Reading a nanobody interface on an ArsR family regulator

The starting design is a 126-residue nanobody modelled against an ArsR family transcriptional regulator from Methanosarcinaceae. The structures and binding effects described here may be plausible, but all are computed and none is measured.

Target sequence: MTEGIDELDAYFAQREEPSEERTVKQEHIMMEKIAINPARRKILRIVGIYGKSPEQLKEESELSDFFFKYHMDLLLGENILKLEEGTYRLTKIGIGMHDSVC

Starting design: EVQLVESGGGLVQPGGSLRLSCAASGRTIDNYYMAWYRQAPGKGRELVAGIIDERYTKYADSVKGRFTISRDNAKNTLYLQMNSLRPEDTAVYYCAAVNIDDVPTKGFKPDEFDYWGQGTLVTVSS

Modelled complex:
């Protein structure tokens, strides 16, 4: 087995390891940058308030495997989405973001 | 506006190595998806490798294990390390870039990139 970390897994491991408390301003700026991307907006719209299965979300997003994993890892790592019993759902933060962009 | 300039191409024997560089100017490349494409005579442009950052890279099957894409955001430069070169690697190599925030359905097709370099010729003589 090759060393290591899948390229996408390495990205999220790094984002999780060094933990620094962000200021309220830094958090707001980061969430705005996350919300501005059209692919992430589309993912939020597809998930909606009822959730979506992984297969349906991937299909409806129309993203390649590469970009789908990139955007999903970001949304999951920032606690905007969660995976509950095989279904992607908006978190409390995600509902707020969804309402502001959708 | 981003301008891209490739360098590092040349003539090399089979089994040899080259390192291509793509210097970017006009804007920093921090939020850009960047890629190397190549075009052999009489063929279309094909993806060689793409990168968001070192943790999100993709390679054509024909170059996996031989080529390494990397970027140095401080130098605003994209690289392609090419090892174990073969005659079928002979092509003009192009650097391409697109802002990650543009167009939600991003594949690896050439028409999805906004910025292109002029290309650098790599010849692997048999």
């Amino acid at each position: 087995m090759t060393e290591g970390i899948d390229e996408l897994d390495a990205y999220f491991a790094q984002r999780e390891e060094p933990s620094e408390e962000r200021t309220v301003k830094q958090e707001h700026i980061m969430m705005e940058k996350i919300a501005i991307n059209p692919a992430r907006r589309k993912i939020l719209r597809i998930v909606g308030i009822y959730g979506k299965s992984p297969e349906q979300l991937k299909e409806e997003s129309e993203l390649s495997d590469f970009f789908f994993k990139y955007h999903m890892d970001l949304l999951l790592g920032e606690n905007i989405l969660k995976l509950e019993e095989g279904t992607y759902r908006l978190t409390k933060i995600g509902i707020g973001m969804h309402d502001s962009v959708c | 506006e981003v301008q891209l300039v490739e360098s590092g191409g040349g003539l090399v024997q089979p089994g040899g190595s080259l390192r291509l560089s793509c210097a970017a100017s006009g804007r920093t490349i921090d939020n850009y998806y960047m890629a190397w494409y190549r075009q052999a005579p009489g063929k279309g442009r094909e993806l060689v490798a793409g990168i968001i950052d070192e943790r999100y890279t993709k390679y054509a099957d024909s170059v996996k294990g031989r080529f390494t894409i990397s970027r140095d955001n401080a130098k605003n430069t994209l690289y392609l390390q090419m090892n174990s070169l073969r005659p079928e690697d002979t092509a003009v190599y192009y650097c391409a870039a697109v802002n990650i925030d543009d167009v939600p359905t991003k594949g690896f097709k050439p028409d999805e990139f906004d910025y292109w370099g002029q290309g650098t010729l790599v010849t692997v003589s048999s």

Residues are numbered sequentially along each chain, without an antibody numbering scheme. The nanobody sits against a target helix bearing the aromatic residues F66, F67 and Y70. Binder Y33 in CDR1, I52, Y56 and K58 in CDR2, and I100 and F108 in CDR3 gather around these rings. Elsewhere, binder D101 and the backbone of I100 hydrogen-bond to target N37, binder T105 rests against target E62, and binder R55 meets target Y11.

Each candidate makes substitutions in the current lead, the best binder so far, and is compared with it.

1. Q: If we swap in Y56→L and Y59→D, does the binder hold the target any differently? A: Yes, its predicted hold is far weaker. Binder Y56 lies against target F66 and Y70 in the starting design, while binder Y59 has no lasting contact. The candidate cannot be placed reliably on the target. Losing the ring at 56 may matter, but the two effects cannot be separated.

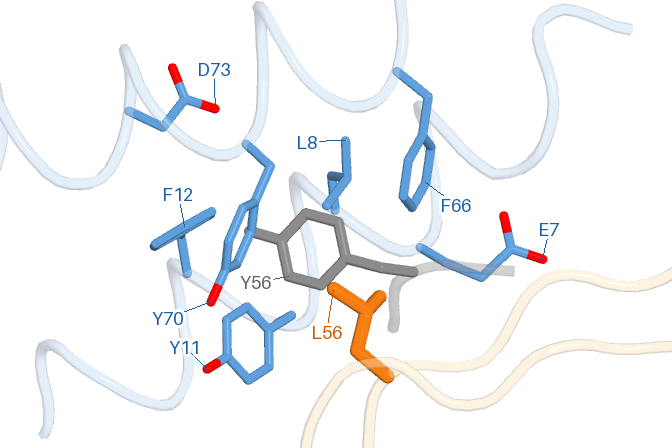
Y56→L near target F66, Y70 and D73, with the old side chain gray, the new one orange and target residues blue. Here and below, any dashes link polar atoms that lie close in one sampled model; a bond that most other predictions lack is treated as absent in the text.

2. Q: Is binding impaired by Y33→L? A: Not at all; predicted binding is enhanced. Tyrosine touches target F66 and F67, whereas leucine touches only F67, so the contacts alone do not explain the gain. This greasy patch may prefer a side chain without a polar hydroxyl. The candidate becomes the current lead.

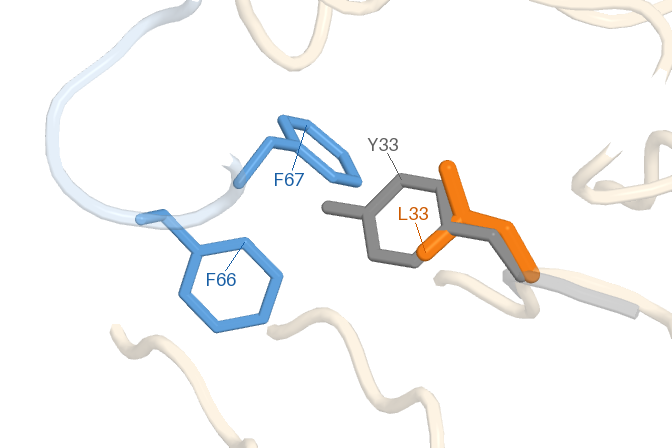
Y33→L beside target F66 and F67.

3. Q: Does T105→V do anything to binding at all? A: Yes, it strengthens modelled binding. Both side chains lean on target F67, though a backbone hydrogen bond from this position to target S64 drops out. Binder K106 now meets target L63 and nears the like-charged target K42. Valine replaces threonine's hydroxyl with a methyl, which probably suits the aromatic neighbour. V105 is carried forward.

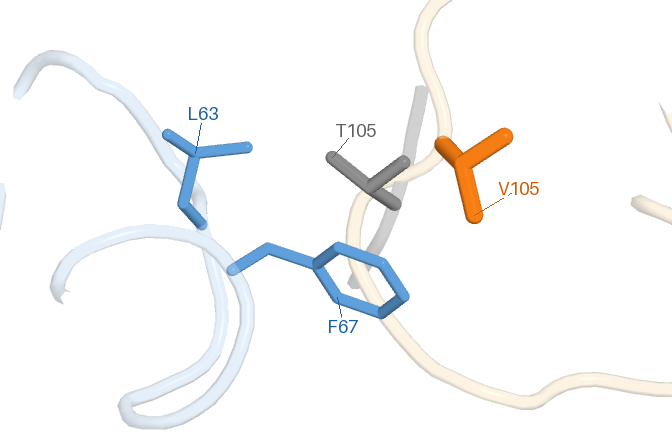
T105→V with target L63 and F67.

4. Q: Is P104→V tolerated without loss of affinity? A: Yes, computed affinity is about unchanged. Proline touches target P38, and valine reaches target A39 as well. Small gains and losses around binder I52, I100 and D101 may offset that extra contact. The current lead keeps its proline.

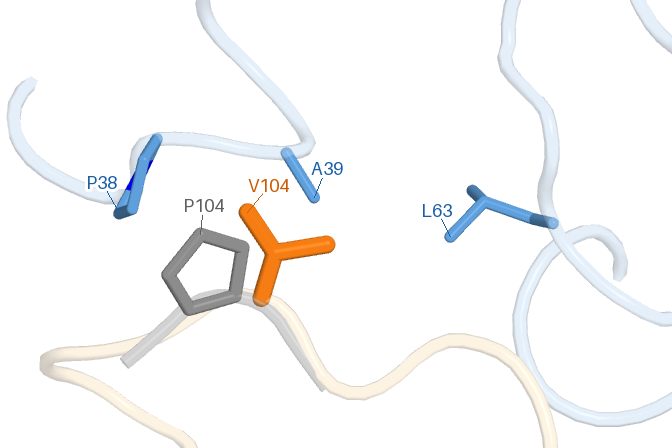
P104→V with target P38, A39 and L63.

5. Q: Do I52→D and D101→L make the binder bind better? A: No, it is predicted to bind far worse. In the current lead, I52 nestles against target F66, F67 and Y70, while binder D101 forms salt bridges with target K33 and R40 and a hydrogen bond with target N37. No dependable pose emerges for the candidate. Putting a charge among rings and a hydrocarbon among polar groups could each be costly.

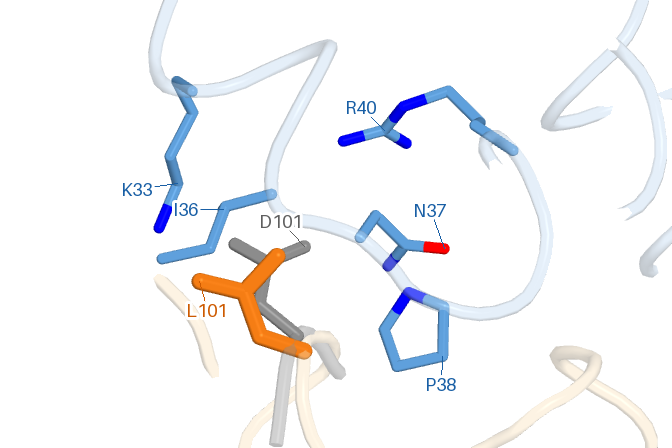
D101→L among target K33, I36, N37 and R40.

6. Q: Does pairing I52→L with G107→Y favour binding or disfavour it? A: It strongly disfavours predicted binding. Binder I52 normally fits against the target's aromatic patch, and binder G107 just grazes target S64 and F67. The new arrangement is too uncertain to read. Leucine's different branching or tyrosine's bulk might spoil the fit, but neither is tested alone.

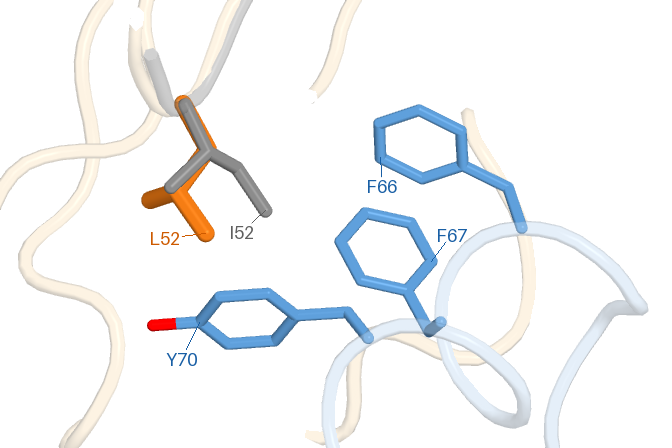
I52→L against target F66, F67 and Y70.

7. Q: If we swap in Y56→F and G107→K, does the binder hold on any differently? A: Not really; the modelled hold is much the same. Phenylalanine gives up the hydrogen bond to target D73 but lies against target F66, K69, Y70 and D73, and binder R55 gains a salt bridge to that aspartate. Lysine at 107 only skims the surface. The hydroxyl at 56 seems dispensable in this setting, and the current lead stands.

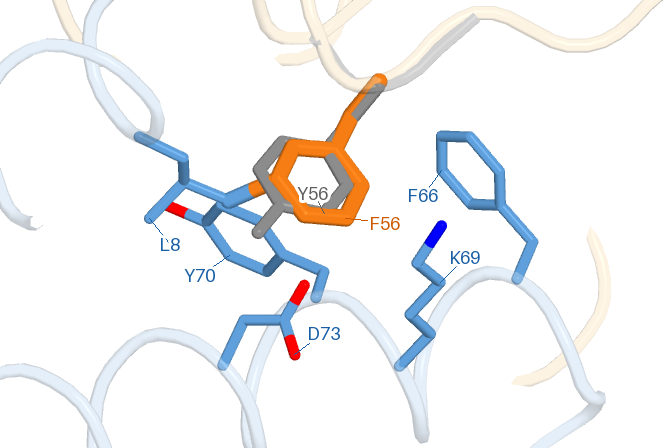
Y56→F with target F66, K69, Y70 and D73.

8. Q: Is binding impaired by Y56→H? A: No, it is predicted to be preserved. Histidine keeps tyrosine's contacts with target F66 and Y70 and its hydrogen bond to target D73, and also reaches target K69. Binder D101 and K106 lose some packing. A flat ring appears to be the useful feature at 56, but histidine offers no clear advantage and is not kept.

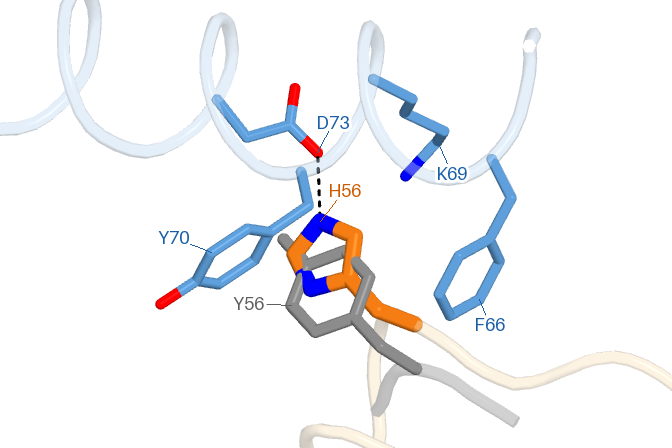
Y56→H beside target F66, K69, Y70 and D73.

9. Q: Do N31→R and F108→V do anything to binding? A: Yes, they greatly weaken computed binding. In the current lead, N31 hydrogen-bonds to target K33, and binder F108 presses on target F66 and F67. The candidate has no trustworthy placement. Arginine might be repelled by the target lysine, and valine may be too small to replace a ring.

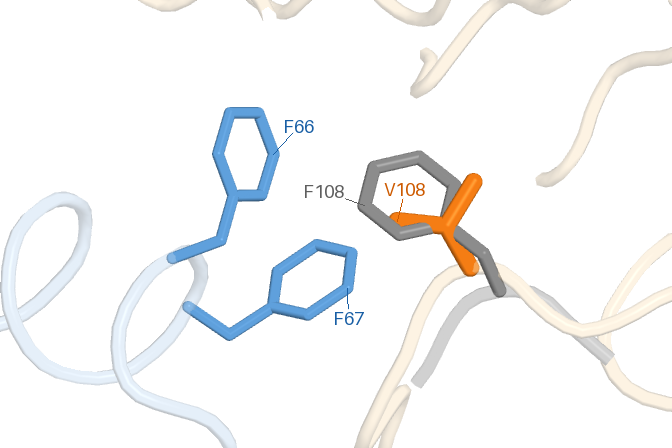
F108→V with target F66 and F67.

10. Q: Is F108→I tolerated without loss of affinity? A: No, predicted affinity falls sharply. With the phenylalanine gone from beside target F66 and F67, the model finds no convincing way to seat the binder. Since this substitution comes alone and isoleucine is also hydrophobic, the site probably depends on the ring's reach or flat face.

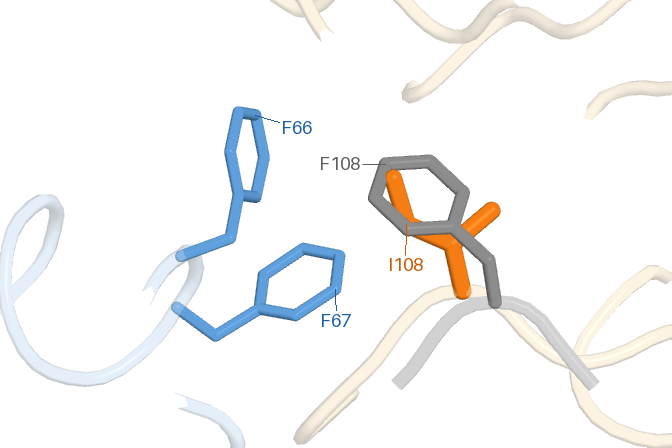
F108→I beside target F66 and F67.

11. Q: Quick question: do V105→P and K106→E improve binding? A: No, the candidate is expected to bind worse. Proline touches target L63 instead of F67 and makes a backbone hydrogen bond with target S64. Binder K106 has a salt bridge to target E62 and backbone hydrogen bonds to target S64, whereas glutamate hardly reaches either. Repulsion from target E62 is plausible, though proline may contribute.

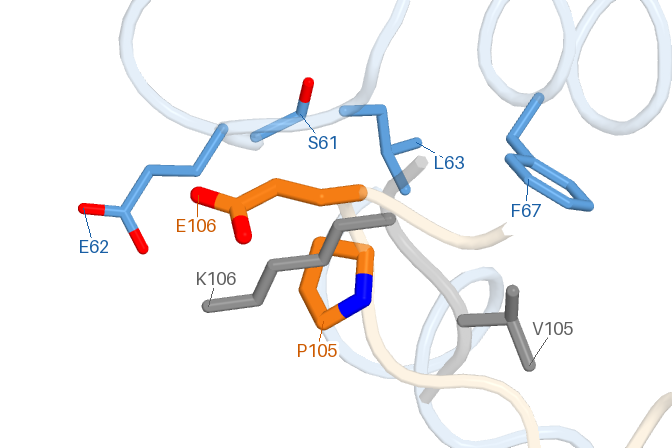
V105→P and K106→E near target E62, L63 and F67.

12. Q: Does F108→D favour binding or disfavour it? A: It heavily disfavours binding in the prediction. Phenylalanine's contacts with target F66 and F67 vanish, and aspartate finds no stable partner. Binder Y56 also slips off target F66. A short, charged group seems a poor match for these rings, consistent with a need for an aromatic residue at 108.

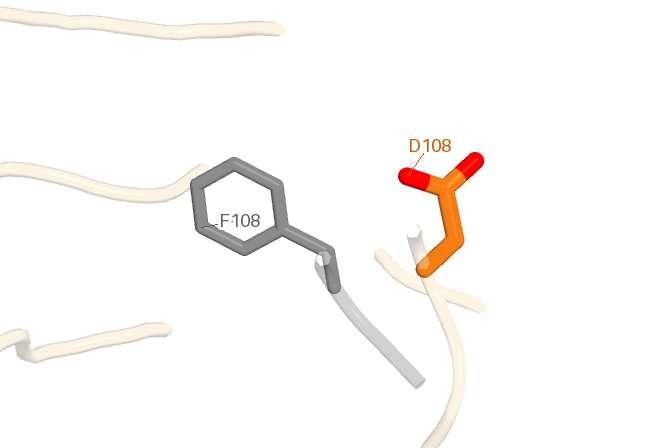
Close-up of F108→D on the binder.

13. Q: If we swap in N31→F, does the binder's hold change? A: Yes, its predicted hold weakens. Asparagine's hydrogen bond to target K33 gives way to a ring resting on target D9, and binder D101 loses its hydrogen bond to target N37. This charged part of the target probably suits a small polar side chain better.

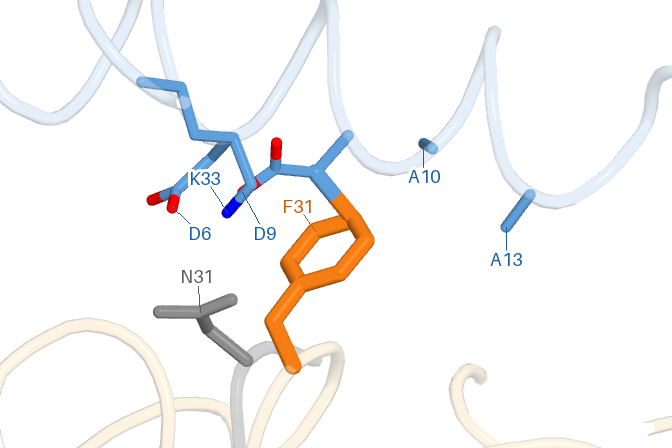
N31→F near target D6, D9, A10 and K33.

14. Q: Is binding impaired by D101→N? A: No, modelled binding is preserved. Neutral asparagine loses the salt bridges to target K33 and R40 but still touches target I36 and hydrogen-bonds to target N37. The charge therefore looks optional, and a polar group of the right size may be enough. The current lead retains D101.

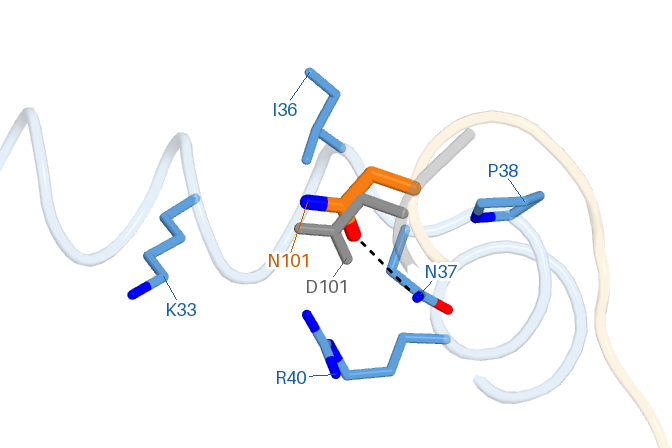
D101→N among target K33, I36, N37 and R40.

15. Q: Does K106→D do anything to binding at all? A: Yes, it is predicted to weaken it severely. Lysine engages the target loop at E62, L63 and S64, while aspartate keeps no steady contact. The likely explanation is that a negative charge beside target E62 pushes this stretch of CDR3 away, taking its backbone hydrogen bonds with it.

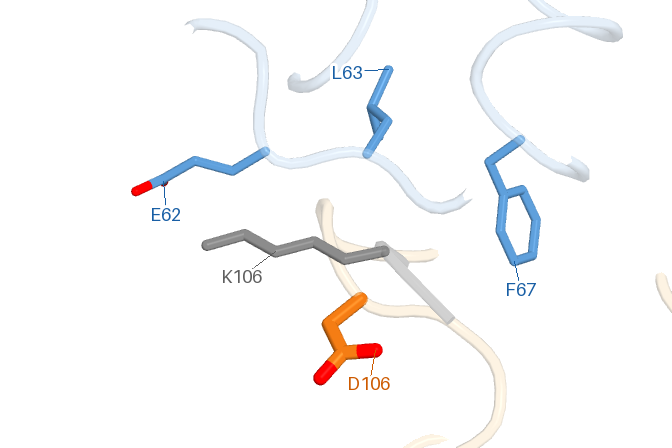
K106→D with target E62, L63 and F67.

16. Q: Are T57→I and P104→V tolerated without loss of affinity? A: Yes, and computed affinity even improves. Position 57 only brushes target F66 before and after, while valine at 104 again adds target A39 to its contact with target P38. P104→V alone is neutral in candidate 4, which points to T57→I or the combination, although the contacts do not show why. Both join the current lead.

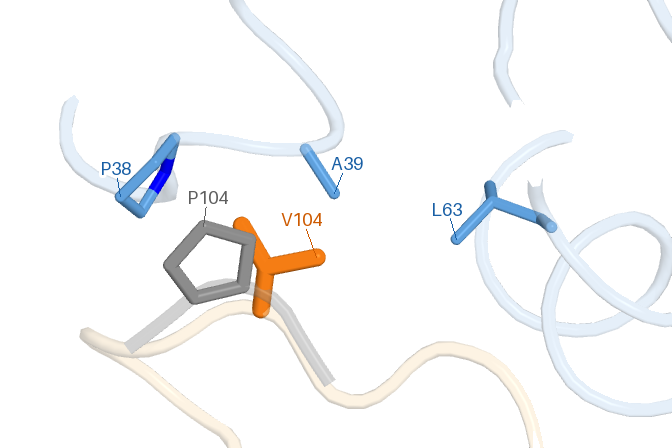
P104→V beside target P38, A39 and L63.

17. Q: Do I52→E and V103→T make the binder bind better? A: No, predicted binding is far worse. In the current lead, I52 sits on target F66 and Y70, and binder V103 lightly touches target N37 and P38. The candidate's pose is unresolved. An acid facing the aromatic patch is again a likely cause, though the threonine cannot be ruled out.

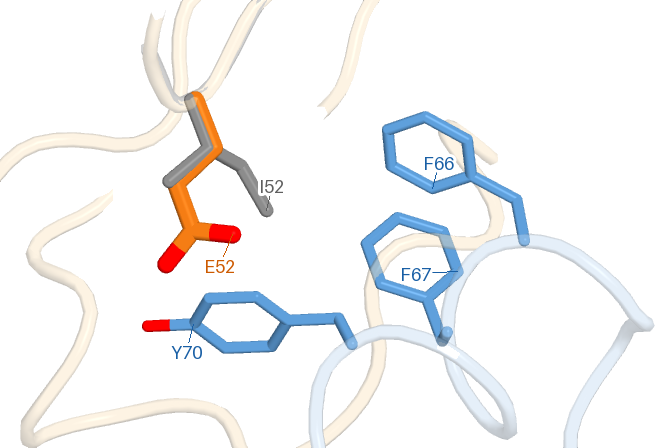
I52→E with target F66, F67 and Y70.

18. Q: Does pairing L33→F with K106→G favour binding or disfavour it? A: It favours predicted binding. Phenylalanine, like leucine, meets target F67 without a hydroxyl. Glycine gives up the salt bridge to target E62 but keeps a backbone hydrogen bond to target S64, and binder I52 and V103 gain contact with target F67. A larger nonpolar face or a more flexible loop could be responsible. Both substitutions are carried forward.

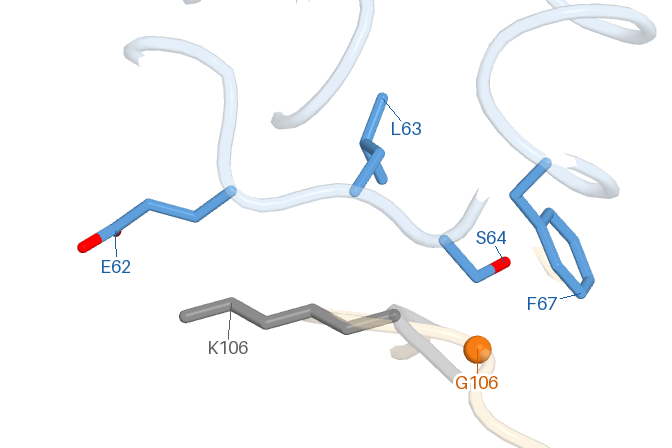
K106→G near target E62, L63, S64 and F67.

19. Q: If we swap in Y56→V and F108→L, does the binder hold on any differently? A: Yes, the modelled hold is much weaker. Valine still touches target F66 and Y70 but loses target K69 and D73, including the hydrogen bond. Leucine at 108 touches target F66, as phenylalanine does. Smaller aliphatic groups probably cover the helix less well than rings, though either substitution could dominate. Neither is kept.

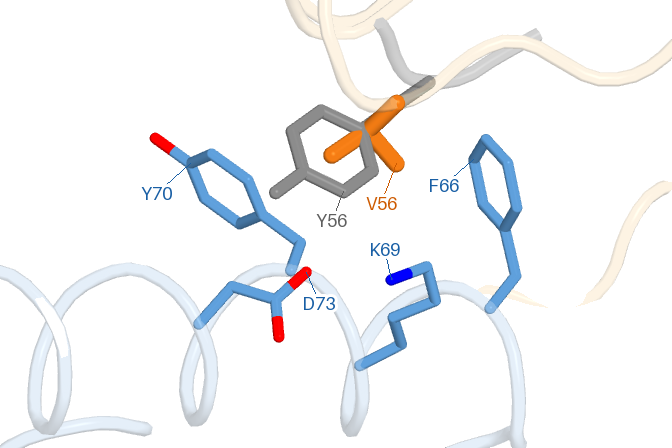
Y56→V with target F66, K69, Y70 and D73.

The best design overall is candidate 18, which is predicted to bind far better than the starting design. It differs from the start by Y33→F, T57→I, P104→V, T105→V and K106→G.

Final design: EVQLVESGGGLVQPGGSLRLSCAASGRTIDNYFMAWYRQAPGKGRELVAGIIDERYIKYADSVKGRFTISRDNAKNTLYLQMNSLRPEDTAVYYCAAVNIDDVVVGGFKPDEFDYWGQGTLVTVSS

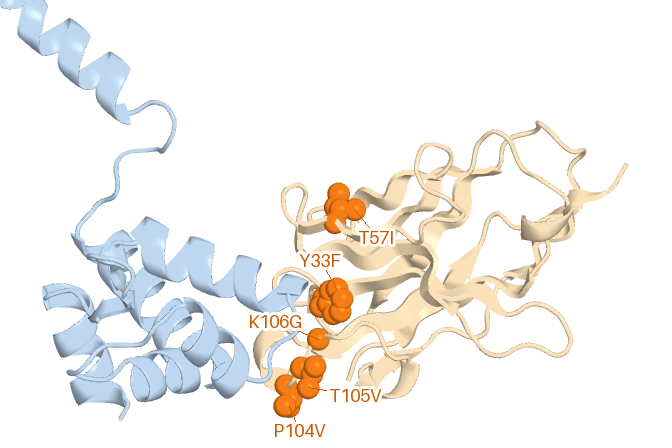
The whole final complex, with the target pale blue, the binder pale orange and side chains that differ from the start as orange spheres.

The predictions favour a binder that surrounds target F66, F67 and Y70 with well-fitted, largely nonpolar side chains. On the binder, that means phenylalanine at 108, a ring at 56 (tyrosine, phenylalanine or histidine), phenylalanine or leucine at 33, and valine at 105. Isoleucine at 52 looks worth keeping, although its replacements all come paired with other substitutions. Isoleucine at 57 with valine at 104 also helps, for reasons that remain unclear.

Around that core, the predictions favour hydrogen bonds to target N37, from the binder backbone at 100 and an aspartate or asparagine at 101, and to target S64, from the binder backbone at 105 and 106. The salt bridges from binder positions 101 and 106 appear dispensable. The changes to avoid are an acid at 106 or 108, an aliphatic replacement at 108 and phenylalanine at 31, and probably also an acid at 52 or loss of the ring at 56.